Engineer: One arginine stands out on this site of the target, a phosphotransferase from Desulfovibrionaceae. It is a long, positively charged side chain on a helix, one turn along from a glycine. What faces it, and what surrounds it? Here are the two chains, each numbered from its first residue.
Target: MNELEKKLAELNKRYAADLGGRVGSLEEFLAAYASKGCEDSLEKLYKGAHALAGSARTFGLPDVSVVAKELELAARDKKDAKYLYEKLMLLKNLITS
Starting binder, 63 residues: MRIEIEREIENGSIVYNVTVYAKDSKGRLQELKLAIPADNPDQSDAEARASARQRAKRVVKLL

Predicted structure:
């Protein structure tokens, strides 16, 4: 593994350490949507999942990216809160050590 | 530093496969590969390529 690849691996580890907070924000948006039907919170969930899917792939977590994309599309399609929570729980399980 | 970008469709989504050619601390030319999904579904291909290039440059600067 070349020097630049080693440095990228270290950057990826720092990114992974921050994932808990990023997923926690998505969970808060979903909770607001589920409890009050807040469409603004659903849009924030959609946009946050989109951003997470992009960054997770860039920083070497493609399985996180796939599930984040599934959550993004489910939010875009306005799937019910139970379905969205199932996707969010999959995402949380991937990032829990 | 030289950057090449190839657009691909993976799992129904657009991904920009970026290859960066840069020298390491010993002056050796090295290859670094990044997969950058499209950032914004409203972007044109040209805008998305520019965004992917800038994101790749930002990642390299963090190294």
């Amino acid at each position: 593994m070349n020097e630049l690849e080693k440095k990228l691996a270290e950057l990826n580890k720092r990114y992974a350490a921050d994932l808990g907070g990023r997923v926690g924000s998505l969970e808060e948006f979903l909770a607001a949507y589920a409890s009050k039907g807040c469409e603004d919170s659903l849009e924030k969930l959609y946009k946050g999942a989109h951003a997470l899917a992009g960054s997770a792939r860039t920083f070497g977590l493609p399985d996180v990216s796939v599930v984040a994309k599934e959550l993004e599309l489910a939010a875009r399609d306005k799937k019910d809160a139970k379905y969205l929570y199932e996707k969010l729980m999959l995402l949380k399980n991937l990032i829990t050590s | 530093m030289r950057i090449e970008i190839e657009r691909e469709i993976e799992n129904g989504s657009i991904v920009y496969n970026v290859t960066v050619y840069a020298k390491d601390s010993k002056g050796r030319l090295q290859e670094l590969k990044l997969a950058i999904p499209a950032d914004n579904p409203d972007q044109s291909d040209a805008e998305a390529r520019a965004s992917a290039r800038q994101r790749a440059k930002r990642v390299v600067k963090l190294l």

Analyst: That arginine is the target's R57, and the glycine is G54. Nearby are H50 on the same helix, T58 and F59 just beyond, and a second stretch, N2 to L11, that mixes charged residues with the greasy L4, L8 and L11. The structures and the binding effects discussed here all come from computation, not from experiment. For the starting binder, the model finds no dependable placement on the target, so its contacts can't be listed.

Engineer: Take A35P, then, in the binder's third strand. With no reliable placement, I can't say what A35 touches. What does the mutation do?

Analyst: The mutant outperforms the start in silico by a large margin and becomes the best design so far. The model now places the binder with confidence. P35 rests against the target's R57, and its backbone hydrogen-bonds to T58. A likely reason is that proline offers more nonpolar surface than alanine to lie along the arginine's chain.

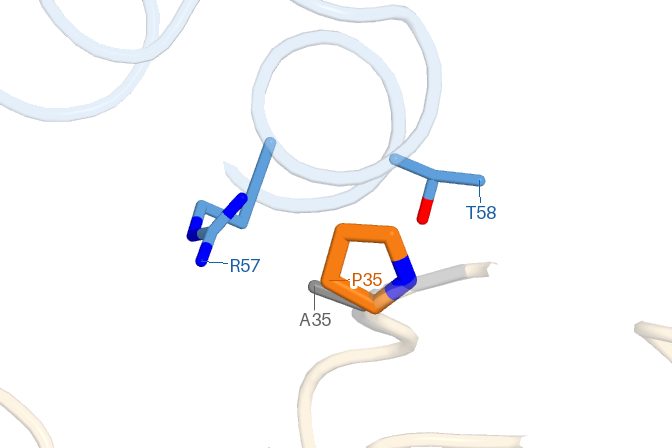
A35P in close-up, with the old side chain gray, the new one orange, and the target's R57 and T58 blue. Only one of the repeated predictions is pictured each time, with dashes for its possible hydrogen bonds; the text counts only contacts that most of the models share.

Engineer: With P35 in place, consider four mutations together: A22I, R28E, P37D and K57I. A22, in strand 2, only grazes the target's L4. R28, in strand 3, forms a salt bridge with E3. P37, at the end of that strand, sits against G54 and R57. K57, on the binder's helix, has no lasting contact.

Analyst: Predicted binding is far weaker, so the best design so far stands. D37 does gain a salt bridge with R57, but E28 holds nothing, and I22 and K57I add no new contact. D24 also loses its contact with E3, and L32 its contact with L8. Swapping R28's positive charge for a negative one probably costs the attraction to E3, though the group can't show which mutation matters most.

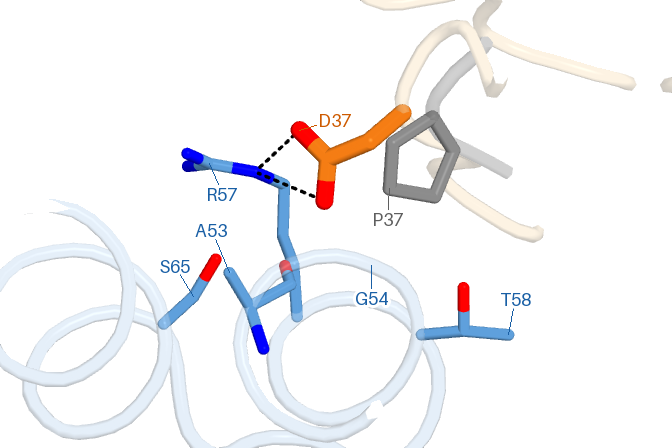
P37D in close-up, with the target's A53, G54, R57, T58 and S65.

Engineer: What about A22I alone? The alanine has only that slight touch on L4.

Analyst: By the model, this mutant is much less likely to bind, and it isn't kept. Yet I22 makes fuller contact with L4 than A22 did. The contacts don't explain the loss. What the result does show is that this one mutation is enough to spoil the prediction, so it may have contributed to the previous mutant's fall as well.

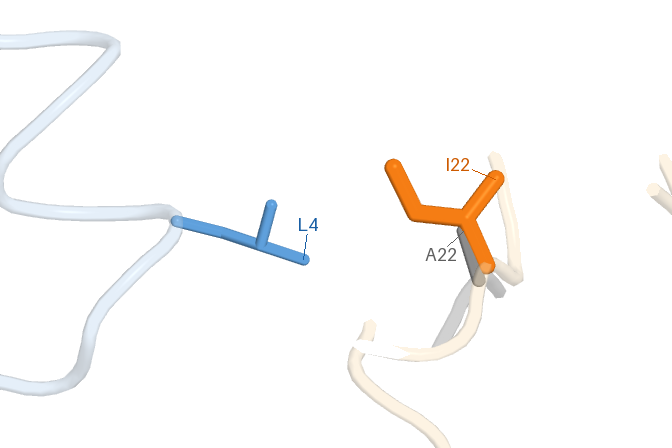
A22I in close-up, with the target's L4.

Engineer: Next come D24A, R28E, E31A and P37N. D24, in strand 2, lies against E3 despite their matching negative charges. R28 has its salt bridge with E3. E31, in strand 3, hydrogen-bonds to N2 through its backbone. P37 touches G54 and R57.

Analyst: The mutant underperforms in silico, plainly though not drastically, and the best design so far is unchanged. N37 gains hydrogen bonds to the backbone of A53 and to R57 and S65, while still touching G54 and R57. A24 stays against E3, and A31 keeps the backbone bond to N2. Q30 trades its hydrogen bond with N2 for bonds to the backbone of E3 and L4, and L63 lets go of L11. E28 now sits near E3, and that repulsion may outweigh the gains, but the four mutations aren't separated.

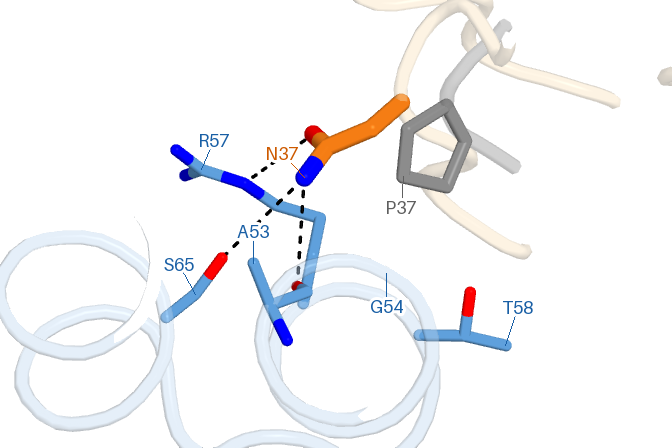
P37N in close-up, with the target's A53, G54, R57, T58 and S65.

Engineer: S13K is in strand 2, where S13 has no steady contact with the target. Does a lysine there matter?

Analyst: It is predicted to bind far more weakly, so S13 stays. K13 doesn't touch the target either, but contacts elsewhere shift. E10 loses its salt bridge with R57 while D39 gains one, L32 leaves L4, and L34 leaves L8. The lost greasy contacts fit a weaker prediction, but nothing in the contacts shows why a lysine at 13 would cause them.

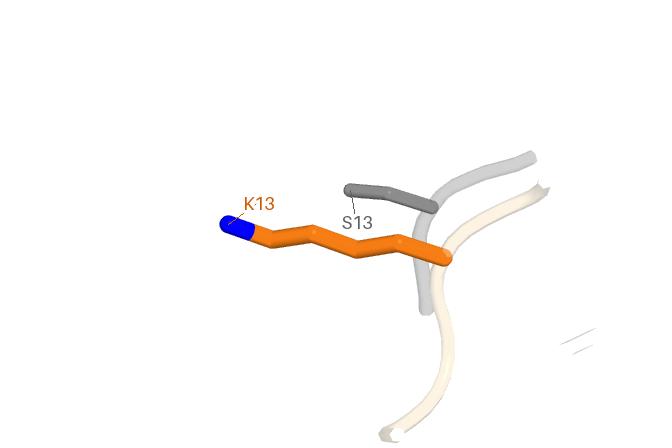
S13K in close-up, with the old binder laid onto the new pose and no target residue close enough to be drawn.

Engineer: Now S25K, L32I, P35V and R55W. S25, in a loop, hydrogen-bonds to E3 through both backbone and side chain. L32, in strand 3, sits among L4, E5 and L8. P35 has its contacts with R57 and T58, and R55, on the helix, has none that last.

Analyst: The mutant falls far behind the best design so far in the model's ranking. No trustworthy placement remains, so there are no new contacts to read. L32I and P35V both keep a nonpolar side chain, so polarity alone doesn't account for the loss, and the mutations can't be told apart.

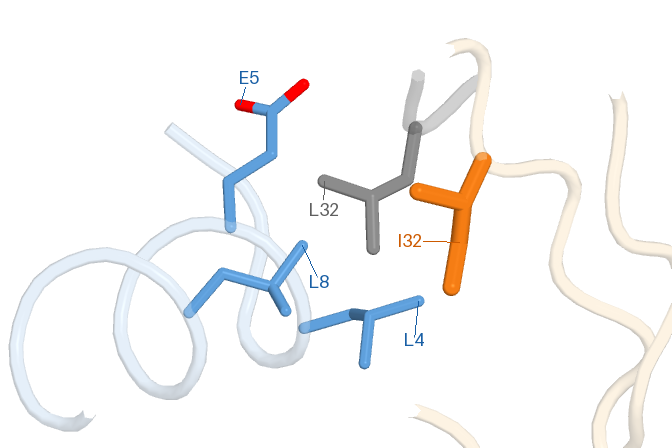
L32I in close-up, with the target's L4, E5 and L8.

Engineer: Try Q30E, L32S, L34S and L63K. Q30 hydrogen-bonds to N2 and touches N2 and L4. L32 sits among L4, E5 and L8, and L34, further along the strand, meets L8. L63, at the chain's end, covers K7, L8 and L11.

Analyst: By the model, this one is much less likely to bind, and the earlier design is kept. The placement is lost. Three leucines give way to polar or charged side chains, which probably strips the greasy cover from L4, L8 and L11. K63 would also bring a positive charge towards K7.

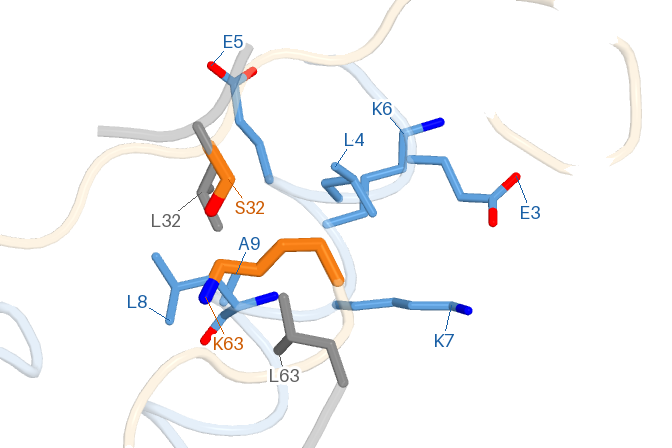
L63K and L32S in close-up, laid onto the earlier design's pose, with the target's E3, L4, E5, K6, K7, L8 and A9.

Engineer: Then S25H, R28G, L32E and P37L. S25 and R28 both hold E3, L32 has its place by L4, E5 and L8, and P37 touches G54 and R57.

Analyst: Predicted binding is far weaker, and none of the four is carried forward. Again the model can't place the binder reliably. L32E may be especially awkward, since it sets a negative charge beside greasy leucines and the acidic E5. R28G also removes the charge that pairs with E3, so the blame can't be assigned.

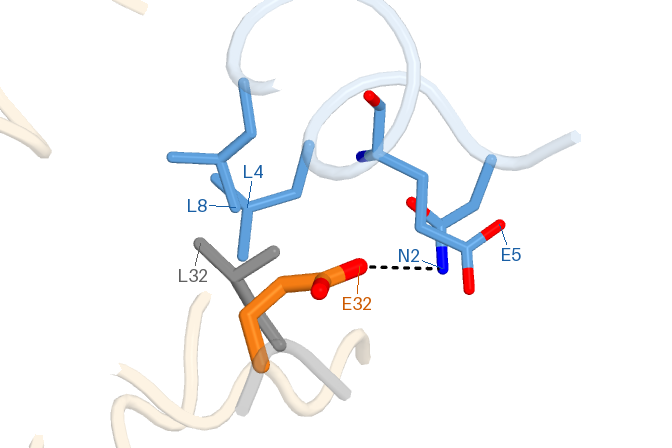
L32E in close-up, with the target's N2, L4, E5 and L8.

Engineer: Another four: E10Q, A22P, E31I and L63N. E10, in strand 1, forms a salt bridge with R57. A22 grazes L4, E31 bonds to N2 through its backbone, and L63 covers K7, L8 and L11.

Analyst: The mutant is predicted to bind much more weakly than the best design so far, which remains as it was. No dependable pose survives. Glutamine has no charge to offer R57, a plausible part of the loss, but the other three mutations could matter as much.

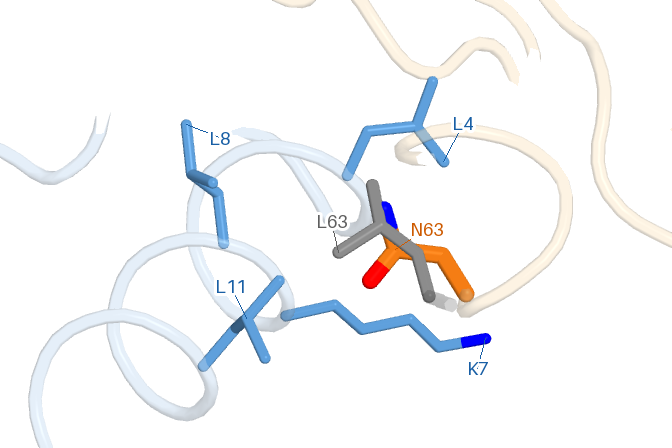
L63N in close-up, laid onto the earlier design's pose, with the target's L4, K7, L8 and L11.

Engineer: E10 and L63 come up again with E10L, A22E, D24T and L63N. The old contacts are the salt bridge to R57, the slight touch on L4, D24's contact with E3, and L63's cover over K7, L8 and L11.

Analyst: In silico, it underperforms by a wide margin and is set aside. The placement is lost here too. D24T takes away a negative charge near E3, which might have been expected to help, yet any such benefit doesn't rescue the group. Losing E10's charge opposite R57 may be part of the reason.

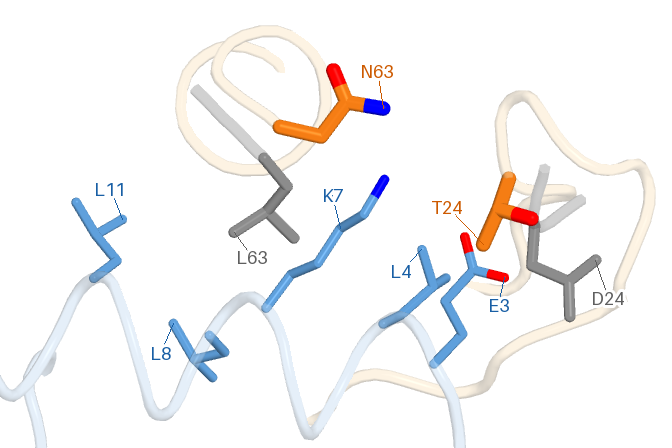
L63N and D24T in close-up, laid onto the earlier design's pose, with the target's E3, L4, K7, L8 and L11.

Engineer: L34A stands alone. L34 is in strand 3, and its one contact is with L8.

Analyst: That single mutation makes the design far less likely to bind, by the model, and the confident placement goes with it. L34 is retained. Alanine is nonpolar too, so the likely difference is size: it leaves less greasy surface to meet L8.

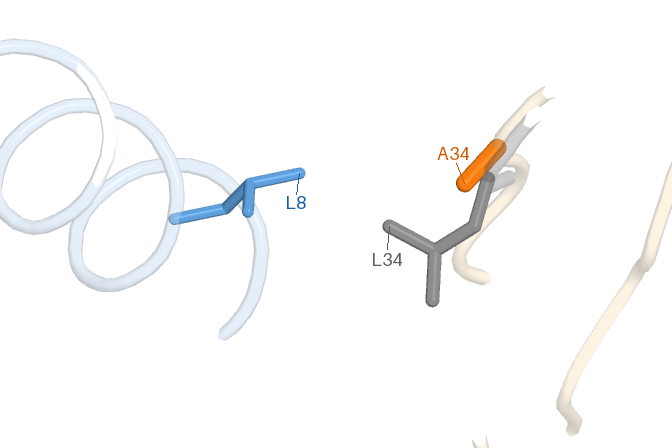
L34A in close-up, laid onto the earlier design's pose, with the target's L8.

Engineer: Now N17L, A38Q, D42S and V59I. N17 in strand 2, and A38 and D42 in loops, have no steady contact. V59, on the helix, sits against F59 of the target.

Analyst: The mutant is predicted to bind more tightly, a plain gain, and all four mutations join A35P in the best design so far. I59 keeps the contact with F59, and Q38 now grazes H50. L17 and S42 still touch nothing on the target. L63 gains a backbone hydrogen bond to K7 but leaves L11. Isoleucine's extra bulk may suit F59, but the gain belongs to the group.

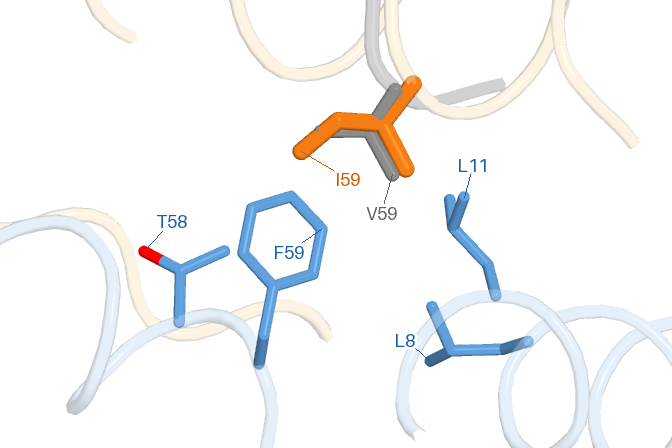
V59I in close-up, with the target's L8, L11, T58 and F59.

Engineer: On that new background, test L63N by itself. L63 now bonds to K7 through its backbone and rests against K7 and L8.

Analyst: Predicted binding drops sharply, so L63 stays. N63 keeps the backbone bond and the contact with K7, but it meets L11 in place of L8, and R28's salt bridge with E3 disappears. A polar asparagine is probably a poorer partner for this greasy patch than leucine.

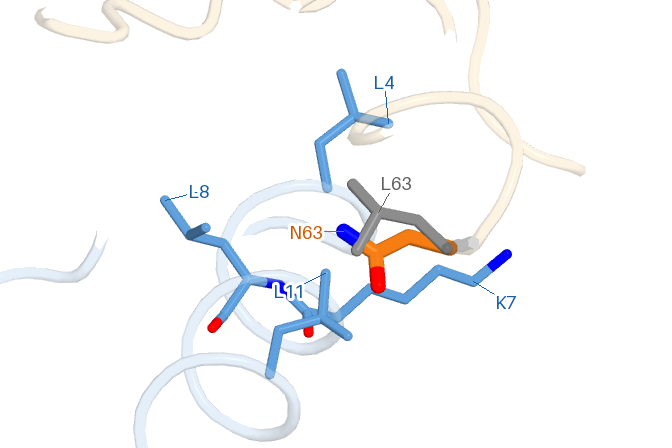
L63N in close-up, with the target's L4, K7, L8 and L11.

Engineer: What of E10D, L32H, Q38L and I59L? E10 pairs with R57, L32 sits by L4, E5 and L8, Q38 grazes H50, and I59 meets F59.

Analyst: This mutant is much less likely to bind, by the model, and the best design so far holds. There is no reliable pose to read. E10D keeps the negative charge and I59L stays greasy, so L32H, which puts a polar ring near L4 and L8, is a reasonable suspect but not a proven one.

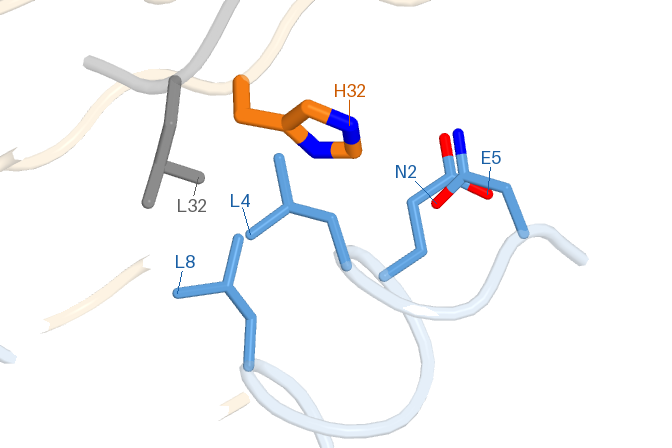
L32H in close-up, with the target's N2, L4, E5 and L8.

Engineer: Then L32F, P35N, P37A and Q38S. L32 has the same three neighbors, P35 touches R57 and bonds to T58 through its backbone, P37 meets G54 and R57, and Q38 grazes H50.

Analyst: It is predicted to bind far more weakly and goes no further. F32 keeps all three contacts, and D24 gains one with L4. On the other side, N35 merely grazes R57 and loses the bond to T58, while A37 and S38 hold nothing. The weakened cover around R57 is the likelier cause, as an inference from a mixed group.

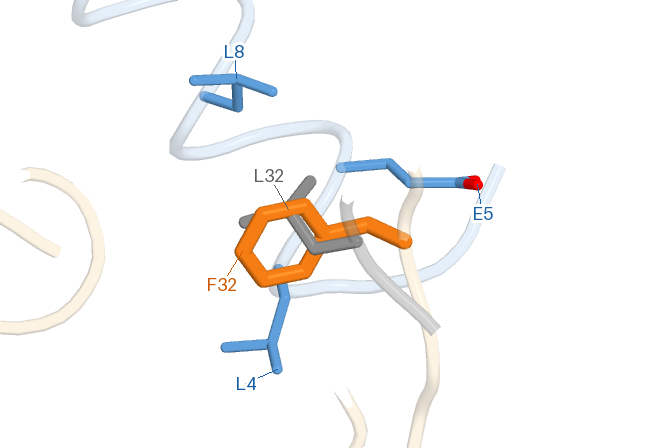
L32F in close-up, with the target's L4, E5 and L8.

Engineer: L62Q is on the helix, near the end of the chain, where L62 rests against L11.

Analyst: Predicted binding is essentially unchanged, so the mutation isn't adopted. Q62 only grazes L11. This contact seems to carry little weight, even though glutamine is more polar than leucine.

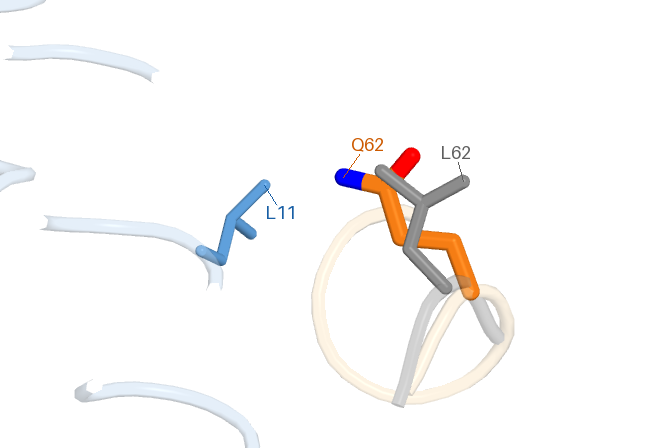
L62Q in close-up, with the target's L11.

Engineer: And Q54E, also on the helix, where Q54 has no lasting contact with the target?

Analyst: The model sees no real difference, and Q54 remains. E54 doesn't touch the target either, which fits a neutral result for an added charge away from the interface.

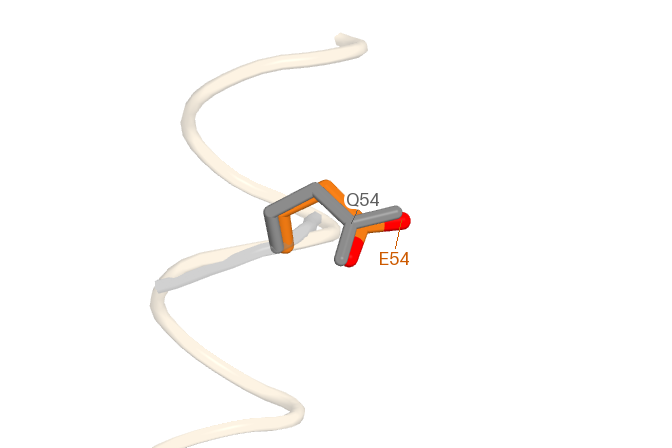
Q54E in close-up, with no target residue close enough to be drawn.

Engineer: Which design comes out on top, and how does it hold the target?

Analyst: The best overall is the one carrying A35P, N17L, A38Q, D42S and V59I. It far outperforms the start in silico.
Final binder: MRIEIEREIENGSIVYLVTVYAKDSKGRLQELKLPIPQDNPSQSDAEARASARQRAKRIVKLL

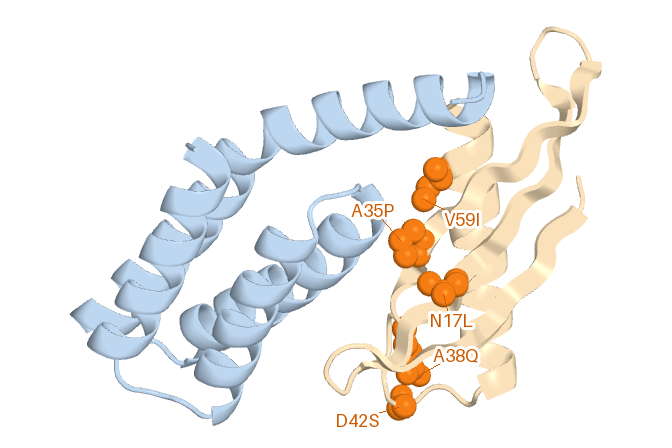
The whole final complex, with the target pale blue, the binder pale orange, and the side chains that differ from the start shown as orange spheres.

Engineer: So what does this target want from a binder?

Analyst: The predictions favor greasy side chains over the target's L4 and L8. L34 and L63 have the clearest support, since L34A and L63N each fail alone. L32 looks important too, but it was only changed in groups, and L32F kept its contacts. L62 tolerates a polar swap.

Around R57, P35 is the best-supported choice, as A35P alone brought the large gain. P37 adds contact there, and E10 supplies a negative charge, though both were tested only in groups. Near E3, a positive charge at 28 makes sense, and every group that removed it fared worse. S25 also bonds to E3, and a greasy residue at 59 suits F59, with isoleucine present in the best design.

What to avoid, by the model, is polar or shortened side chains in the leucine patch, a negative charge at 28, and the single mutations A22I and S13K. Those last two are a caution: a position with little or no contact can still matter, and a new contact doesn't guarantee stronger predicted binding.